Designing a Minibinder for D-aminoacyl-tRNA Deacylase: Worked Problems

The target is D-aminoacyl-tRNA deacylase, an enzyme that removes D-amino acids wrongly attached to tRNA. The sequence used here may be one domain of it.

Target sequence: MRAVVQKVKKSSVKVDGKVVGQIGKGINALIGITEGDTLEDIEYLKNKILNLRIFEDEEGKLNKSLKDVNGELLVISQFTLYGDCRRGRRPSFIEALSGDKSEKIYNDFVDLCRKEVPNVQTGVFGAHMDVDIQNDGPVTLLIDSKKVF

The binder is a minibinder, a small single-chain protein.

Starting binder sequence: GRKYTREERLENGIEFARFLALKELKEQGAKTLIMLVIVDLDGDGDDEDFEHYRVSASEDSTPDQVKVERV

In silico complex, binder last:
């Protein structure tokens, strides 16, 4: 299971020209799901994303987590995170999990996040989505639960 | 599954960062992109084993032409 985590001043997602999810200060998380992802992979990414110290404290140091700043979470499904980068210019999506199996894993991830974060917003799984991201920093983190990287 | 060394994980993360930069360039319709990328190399979720990179690409970059500099 992979995540691209971005610290944001604000972020939103549109489907068919309508905003279906919107957050202020917090994290935009792009989530990719692969064959063999389990509850262990879901919990790893959830704990990592919610506890990353990427927010400034009173001294301007990155010592605070999303939860410490009462930040918001926007969770977006992104199958292209499992592109085969080894082939250079055009990755293959062979390792990406598709359809109903990936939707269940995605929903289980969102549900676990909602137990700890008061405001969790989502897109529409499998829809064409226009995602607006105001990166604050910029801060972008790459996380792989299988430790490929 | 296969276990990757720290060096292999770093190389895989850099390759993924190049892919992500080129993908973002195409989706945004931008001519150039500069991205700060953080690779988490600690398997236990310890924040102390992060590697920080500046990734620089242009619209005509091949993956090998994407510049990656440790910062």
């Amino acid at each position: 299971m992979r995540a691209v985590v971005q610290k944001v001043k604000k972020s939103s997602v549109k489907v068919d020209g309508k905003v279906v999810g919107q957050i202020g200060k917090g994290i935009n998380a792009l989530i990719g799901i692969t064959e063999g992802d389990t509850l262990e992979d879901i919990e790893y990414l959830k704990n990592k994303i919610l506890n990353l110290r990427i927010f400034e404290d009173e001294e301007g140091k990155l010592n605070k987590s999303l939860k410490d700043v009462n930040g918001e979470l926007l969770v977006i499904s992104q199958f292209t995170l499992y592109g085969d980068c080894r082939r250079g210019r055009r990755p293959s999506f062979i390792e990406a999990l598709s359809g109903d199996k990936s939707e269940k894993i995605y929903n289980d991830f969102v549900d676990l996040c909602r137990k700890e974060v008061p405001n969790v917003q989502t897109g529409v799984f499998g829809a064409h989505m226009d995602v607006d991201i105001q990166n604050d920093g910029p801060v972008t983190l790459l996380i792989d639960s299988k430790k490929v990287f | 599954g296969r276990k990757y060394t720290r060096e292999e994980r770093l190389e895989n993360g850099i390759e993924f960062a190049r892919f992500l930069a080129l993908k973002e360039l195409k989706e945004q319709g931008a001519k150039t992109l500069i991205m700060l990328v953080i690779v988490d190399l600690d398997g236990d979720g310890d924040d102390e084993d992060f590697e920080h990179y500046r990734v620089s690409a242009s619209e005509d970059s091949t993956p090998d032409q994407v510049k990656v500099e440790r910062v």

The site on the target combines several surfaces. Strand residues Arg2, Val4 and Thr140 to Ile143 lie beside helix residues Tyr44, Lys48, Thr80 and Leu81, and loops add Leu52, Arg53, Gln78, Gly83, Pro138, Lys147, Val148 and Phe149. The surface is therefore largely greasy, with positive charge at Lys48 and Lys147. In the starting model, the binder's first helix lies over much of this site, while its first strand pairs with the target's strand at Thr140 and Leu142.

Every structure and every binding outcome below is computed; none has been measured. Each problem applies its edits to the running best, meaning the best-predicted design up to that point.

Problem. True or false: methionine in place of Phe16, on the binder's first helix, would cost the binder some of its predicted binding to the target.

Solution. True; predicted binding is lost, and the starting design remains the running best. Phe16 lies against the target's Val4, Leu81, Cys85, Leu142 and Phe149. The model cannot place Met16 with confidence, so no new contacts can be read. Methionine is also greasy but has no aromatic ring, which may be what this pocket misses.

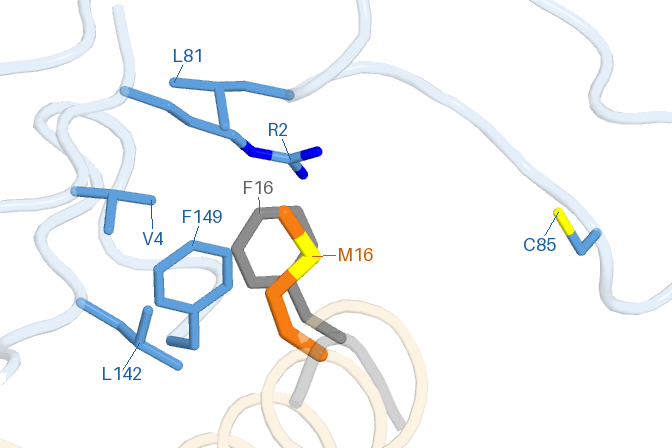
Methionine in place of Phe16, with the old side chain gray, the new one orange and target residues including Val4, Leu81, Leu142 and Phe149 blue. These views use one predicted model apiece and draw its polar contacts as dashes; the text follows the consensus of the predictions, so the two can differ.

Problem. Suppose valine were present in place of Ala17, the next residue along the helix. Would this binder become a poorer predicted binder of the target?

Solution. Yes, a poorer one, so the edit is dropped. Residue 17 only grazes the target's Leu142, before and after. The changes are elsewhere: the binder's Phe50 gains contact with the target's Leu141, but Phe16 loses Val4. Perhaps the bulkier valine disturbs its neighbor.

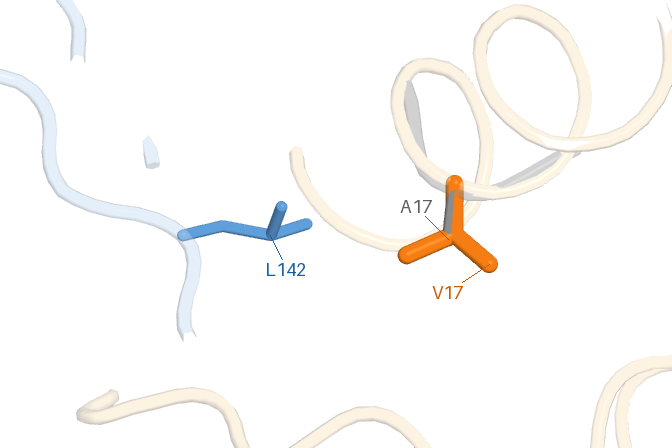
Valine in place of Ala17, near the target's Leu142.

Problem. Should I prioritize asparagine in place of Gly43, in a binder loop, when choosing which binders to make?

Solution. Yes, prioritize it; predicted binding rises, and Asn43 joins the running best. Glycine has no side chain and asparagine brings a polar one, yet both make only slight contact with the target's Lys147. The contacts do not explain the gain.

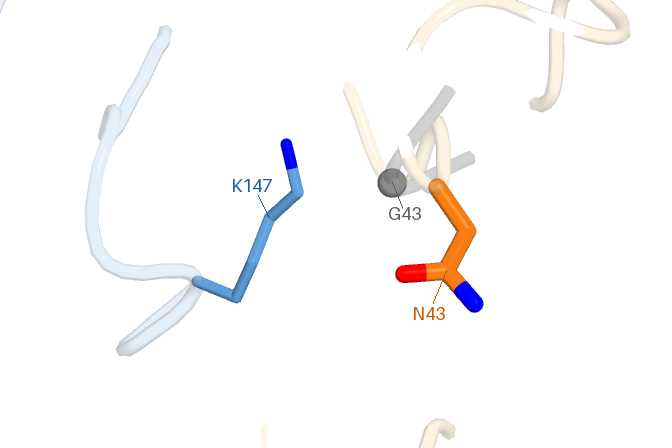
Asparagine in place of Gly43, near the target's Lys147.

Problem. Is predicted binding impaired by aspartate in place of Phe16?

Solution. Yes, severely impaired, and Phe16 stays. In the running best this phenylalanine packs against the target's Val4, Leu81, Leu142 and Phe149. The aspartate has no reliable modelled position. A negative charge is probably a poor match for such greasy surroundings.

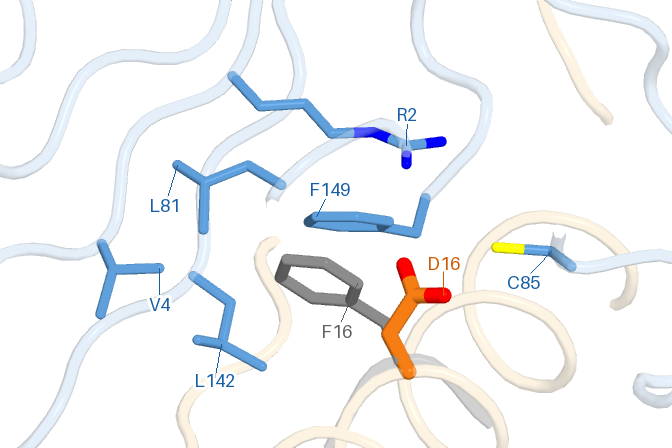
Aspartate in place of Phe16, laid onto the earlier design's pose, with target residues including Val4, Leu81, Leu142 and Phe149.

Problem. Does the variant with methionine in place of Phe16, now built alongside Asn43, bind the target less well than the running best, by prediction?

Solution. Yes, less well, and it is not kept. This time the methionine is placed clearly. It holds on to the target's Leu81, Leu142 and Phe149 but gives up Val4. The likely reading is that a flexible greasy chain fills only part of the space an aromatic ring fills.

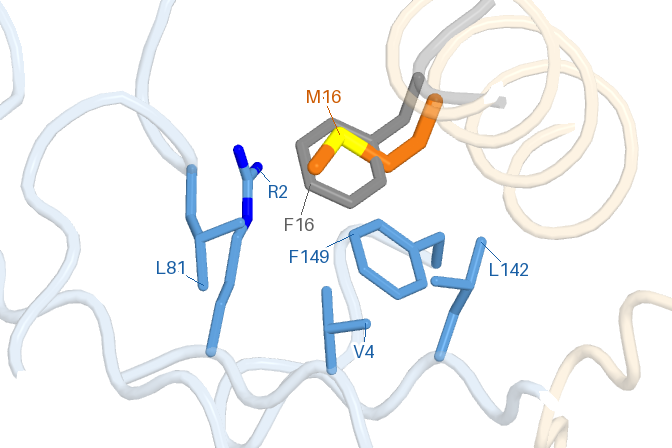
Methionine in place of Phe16 in the Asn43 design, with target residues including Val4, Leu81, Leu142 and Phe149.

Problem. Is the variant with glutamate in place of both Lys23, on the first helix, and His52, on the second strand, predicted to strengthen or weaken binding to the target?

Solution. Predicted to weaken it, so both original residues return. Lys23 lightly touches the target's Gln78 and Thr80, and Glu23 has no lasting contact. Residue 52 has none in either form. The binder's Arg9 also loses its packing on the target's Val148. Because the edits come together, the loss cannot be assigned to either one.

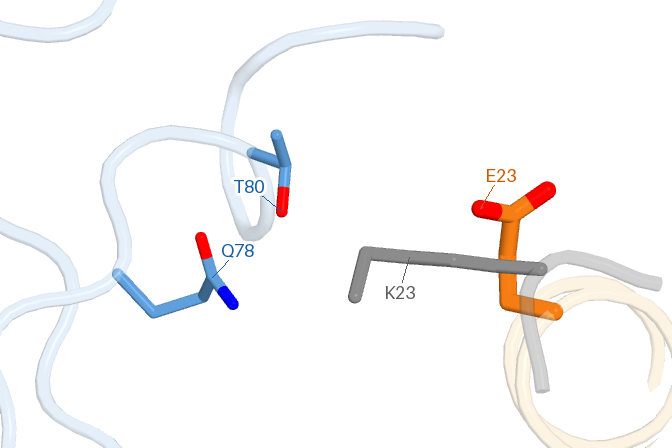
Glutamate in place of Lys23, near the target's Gln78 and Thr80.

Problem. True or false: isoleucine in place of Phe16 would cost the binder some of its predicted binding to the target.

Solution. True, and the predicted loss is large; the phenylalanine is retained. Its contacts with the target's Val4, Leu81, Leu142 and Phe149 have no dependable replacement, since the model leaves Ile16 uncertain. Isoleucine is greasy but smaller and not aromatic, so greasiness alone seems not to be enough here.

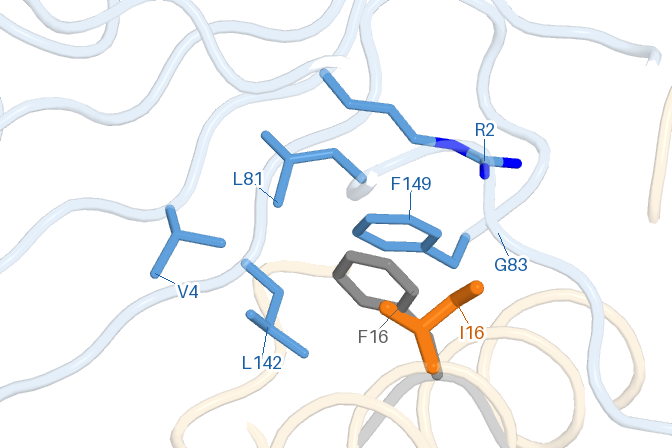
Isoleucine in place of Phe16, with target residues including Val4, Leu81, Leu142 and Phe149.

Problem. Suppose tryptophan were present in place of Phe19, further along the first helix. Would this binder become a poorer predicted binder of the target?

Solution. No, it is predicted to be about as good as before, and the running best keeps Phe19. Phenylalanine brushes the target's Thr80, whereas tryptophan rests against Pro91. One large aromatic replaces another, which may be why little changes in this design.

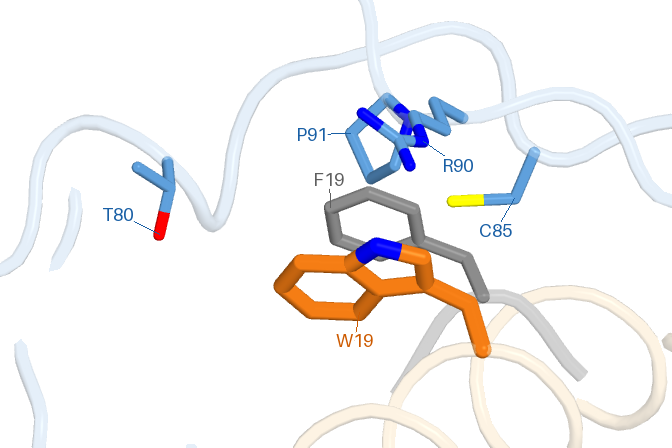
Tryptophan in place of Phe19, with target residues including Thr80 and Pro91.

Problem. Should I prioritize alanine in place of Gly13, on the first helix, when choosing which binders to make?

Solution. No particular reason; predicted binding is essentially unchanged, and Gly13 stays. Glycine just reaches the target's Leu142 and Phe149, while alanine packs on Phe149. Against that, Arg9 no longer packs on Val148, though it also moves out of range of the like-charged Lys147, and Asp40 loses its backbone pairing with Leu142. These shifts may offset one another.

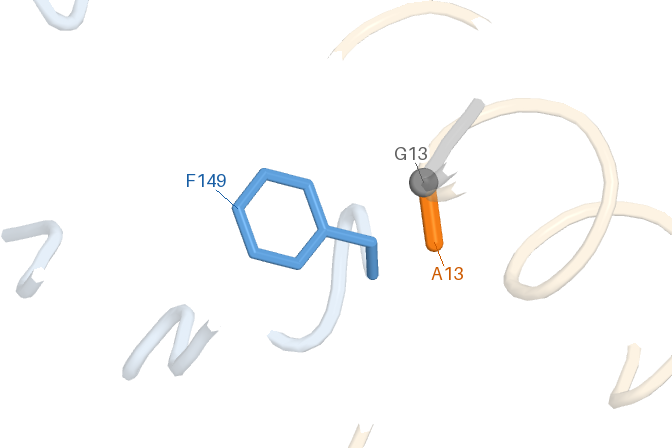
Alanine in place of Gly13, near the target's Phe149.

Problem. Is predicted binding impaired by histidine in place of Ile38, on the binder's first strand?

Solution. Yes, impaired, and Ile38 is kept. Histidine preserves the backbone pairing with the target's Thr140 and Leu142 and the packing on Leu141. Elsewhere, the binder's Leu36 gains the target's Pro138 and Arg9 loses Val148. With the local contacts intact, the reason for the drop is unclear.

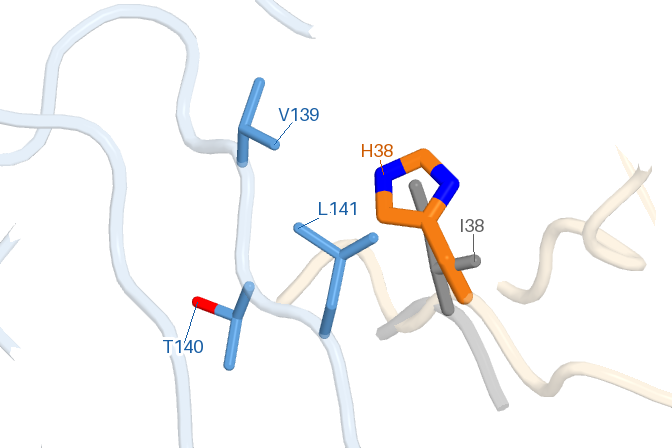
Histidine in place of Ile38, with the target's Val139, Thr140 and Leu141.

Problem. Does the variant with glutamate in place of Phe50, on the second strand, bind the target less well than the running best, by prediction?

Solution. Yes, far less well, so the phenylalanine remains. Phe50 packs on the target's Leu52 and Leu141, and Glu50 cannot be positioned with confidence. Placing a charge where two leucines meet an aromatic ring is a plausible cause.

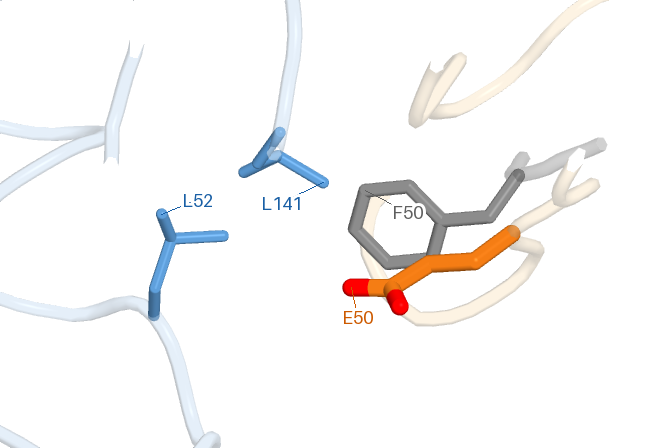
Glutamate in place of Phe50, laid onto the earlier design's pose, with the target's Leu52 and Leu141.

Problem. Is the variant with arginine in place of Asp40, on the first strand, predicted to strengthen or weaken binding to the target?

Solution. Predicted to weaken it, and by a wide margin; Asp40 is restored. Aspartate forms a salt bridge with the target's Lys48 and pairs through its backbone with Leu142. Arginine still packs on Lys48, but two positive charges now sit close together and the backbone pairing is gone. Swapping attraction for repulsion probably accounts for much of the loss.

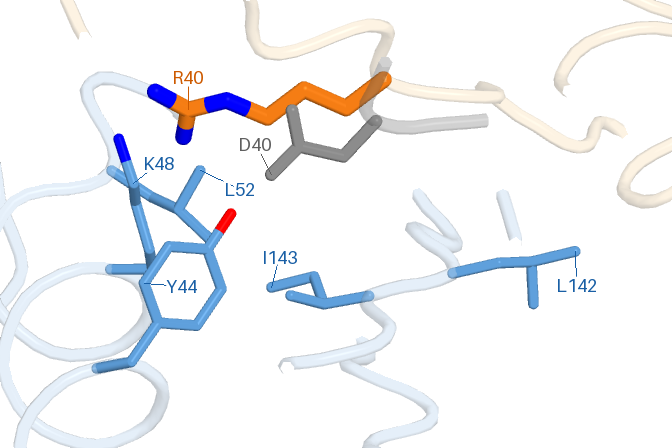
Arginine in place of Asp40, with target residues including Lys48 and Leu142.

Problem. True or false: lysine in place of Leu20, on the first helix, would cost the binder some of its predicted binding to the target.

Solution. True, and the predicted cost is large, so the leucine stays. It packs on the target's Val4, while the model offers no trustworthy placement for Lys20. A charged side chain likely suits this greasy patch poorly.

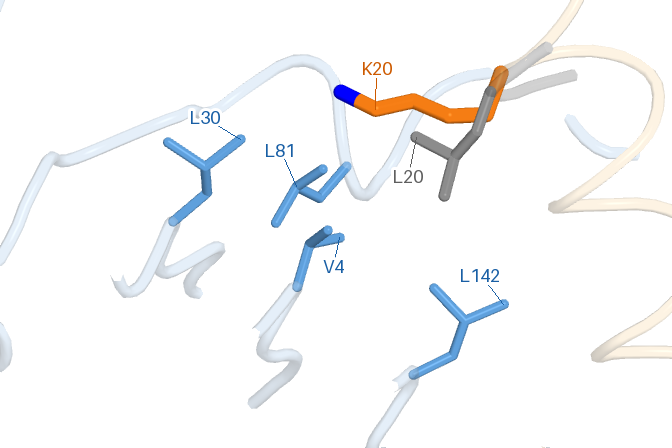
Lysine in place of Leu20, laid onto the earlier design's pose, with target residues including Val4, Leu81 and Leu142.

Problem. Suppose asparagine were present in place of Ile38. Would this binder become a poorer predicted binder of the target?

Solution. No, a better one, and Asn38 is carried forward with Asn43. The backbone pairing with the target's Thr140 and Leu142 and the packing on Leu141 survive, and the asparagine side chain adds a hydrogen bond to the backbone of Thr140. That extra bond may contribute. So may changes elsewhere: Phe16 reaches the target's Arg2, Leu36 reaches Pro138, and the Glu48 side chain bonds to the backbone of Arg53.

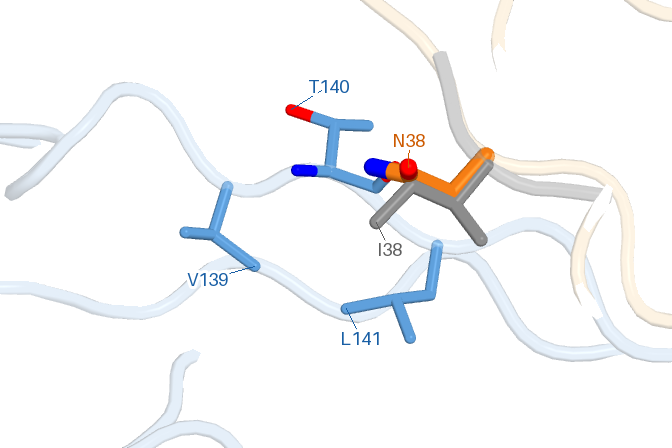
Asparagine in place of Ile38, with the target's Val139, Thr140 and Leu141.

Problem. Should I prioritize tryptophan in place of Phe19, now alongside Asn38 and Asn43, when choosing which binders to make?

Solution. No, deprioritize it; predicted binding falls sharply, and Phe19 is kept. Phenylalanine here packs on the target's Thr80, Cys85 and Pro91, and tryptophan keeps only Cys85. Phe16 also loses Arg2, Asp40 loses Ile143, and Glu48 loses its bond to Arg53. The same edit is neutral in the earlier design, so its effect seems to depend on the rest of the binder.

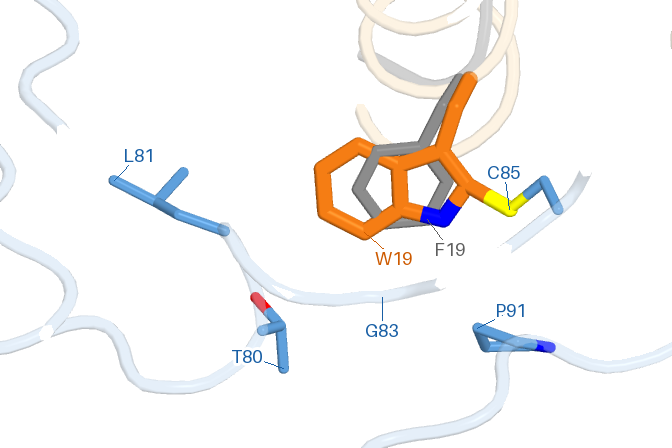
Tryptophan in place of Phe19 in the Asn38 design, with target residues including Thr80, Cys85 and Pro91.

Problem. Is predicted binding impaired by tryptophan in place of Phe19 together with histidine in place of Lys23?

Solution. Yes, badly impaired, and neither edit is retained. Trp19 keeps the target's Thr80 but not Cys85 or Pro91, and His23 loses the packing on Thr80 that Lys23 provides. Asn38 also loses its side-chain bond to Thr140. Some contacts appear elsewhere, including Met35 on Thr140 and Asp47 on Leu52, without rescuing the prediction. Tryptophan alone is already costly in this design, so histidine's share remains unknown.

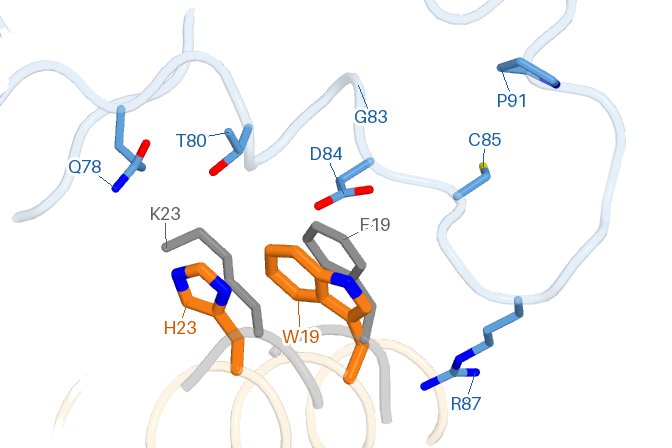
Tryptophan in place of Phe19 and histidine in place of Lys23, with target residues including Gln78, Thr80, Cys85 and Pro91.

Problem. Does the variant with isoleucine in place of Glu48 and proline in place of Asp64, both in loops, bind the target less well than the running best, by prediction?

Solution. Yes, much less well, and both edits are discarded. Glu48 gives up its side-chain bond to the backbone of the target's Arg53, and Ile48 packs on Leu52 instead. Asp64 barely meets Arg87, and Pro64 meets nothing steadily. Asp42 also loses its backbone hydrogen bond to Lys147. The lost polar contacts may matter, but the two edits cannot be separated.

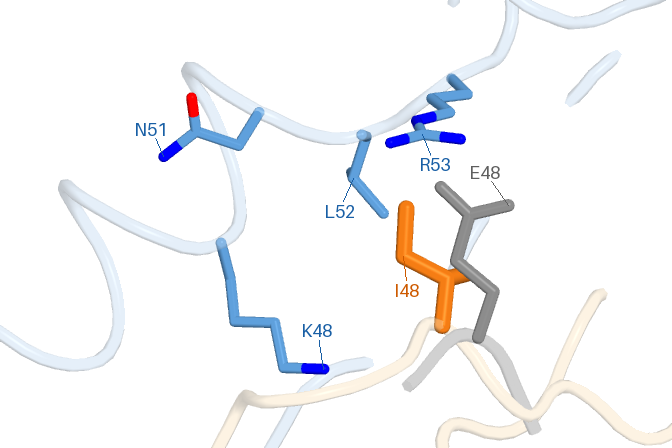
Isoleucine in place of Glu48, with target residues including Leu52 and Arg53.

Problem. Is the variant with proline in place of Leu36, on the first strand, and alanine in place of Asp42, in the following loop, predicted to strengthen or weaken binding to the target?

Solution. Predicted to strengthen it, so Pro36 and Ala42 both join the running best. Proline keeps leucine's packing on the target's Pro138. Asp42 has a salt bridge with Lys48 and a backbone hydrogen bond to Lys147, whereas Ala42 only skims Tyr44, Lys48 and Lys147. On contacts alone this looks like a loss, so they do not explain the gain, nor show which edit brings it.

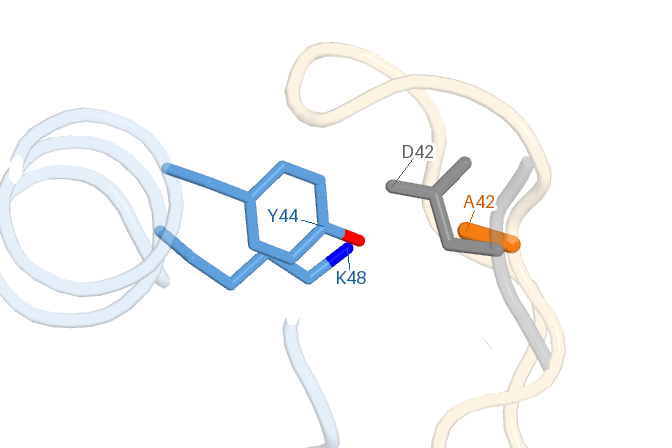
Alanine in place of Asp42, near the target's Tyr44 and Lys48.

Problem. True or false: glutamate in place of Lys23 together with isoleucine in place of Asn38 would cost the binder some of its predicted binding to the target.

Solution. False; predicted binding is retained at about the same level, and the running best stands. Glu23 drops the packing on the target's Thr80. Ile38 keeps the backbone pairing and the contact with Leu141 but lacks asparagine's side-chain bond to Thr140. Either neither change matters much here or one offsets the other; the pair cannot say which.

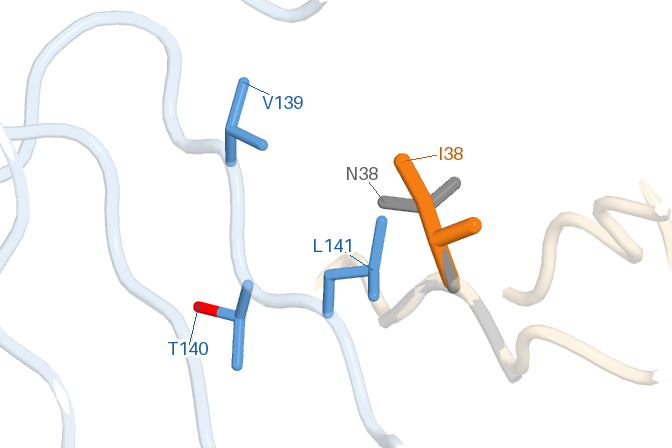
Isoleucine in place of Asn38, with the target's Val139, Thr140 and Leu141.

The overall best design is therefore the one carrying Pro36, Asn38, Ala42 and Asn43. It is predicted to bind far better than the starting design, and its modelled interface is confident.

Final binder sequence: GRKYTREERLENGIEFARFLALKELKEQGAKTLIMPVNVDLANDGDDEDFEHYRVSASEDSTPDQVKVERV

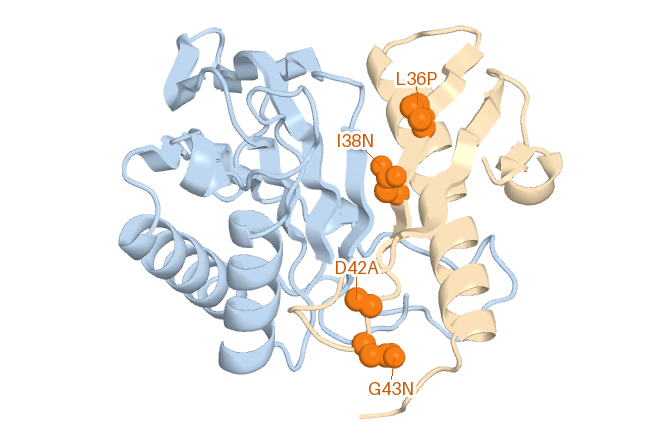
The whole final complex, with the target pale blue, the binder pale orange and the side chains that differ from the start shown as orange spheres.

What does this target want from a binder? The predictions favor a greasy helix face centered on Phe16, which meets the target's Arg2, Val4, Leu81, Leu142 and Phe149. Methionine, isoleucine and aspartate all do worse there, so an aromatic ring looks valuable. Leu20 and Phe50 should also stay greasy: a charge at either is predicted to be very costly. Phe19 is the safer choice over tryptophan, which is neutral in one design and harmful in a later one.

Along the strand, position 40 favors a negative charge facing the target's Lys48, and a positive one is best avoided. Position 38 favors asparagine over isoleucine when tested alone, though reverting it alongside glutamate at 23 costs nothing clear; histidine is disfavored. Asparagine at 43 is favored for reasons the contacts do not show. Proline at 36 and alanine at 42 are supported only as a pair.

Other advice is more tentative. Lys23 packs on the target's Thr80, but its replacements are tested only in company, with mixed results. Keeping Glu48 is prudent, though its one replacement comes with a second edit. Tyr4, Arg9 and Asn12 touch the target's tail around Lys147 to Phe149, with Arg9 and Asn12 bonding to its backbone; they are never varied, so the model suggests keeping them without having tested their worth.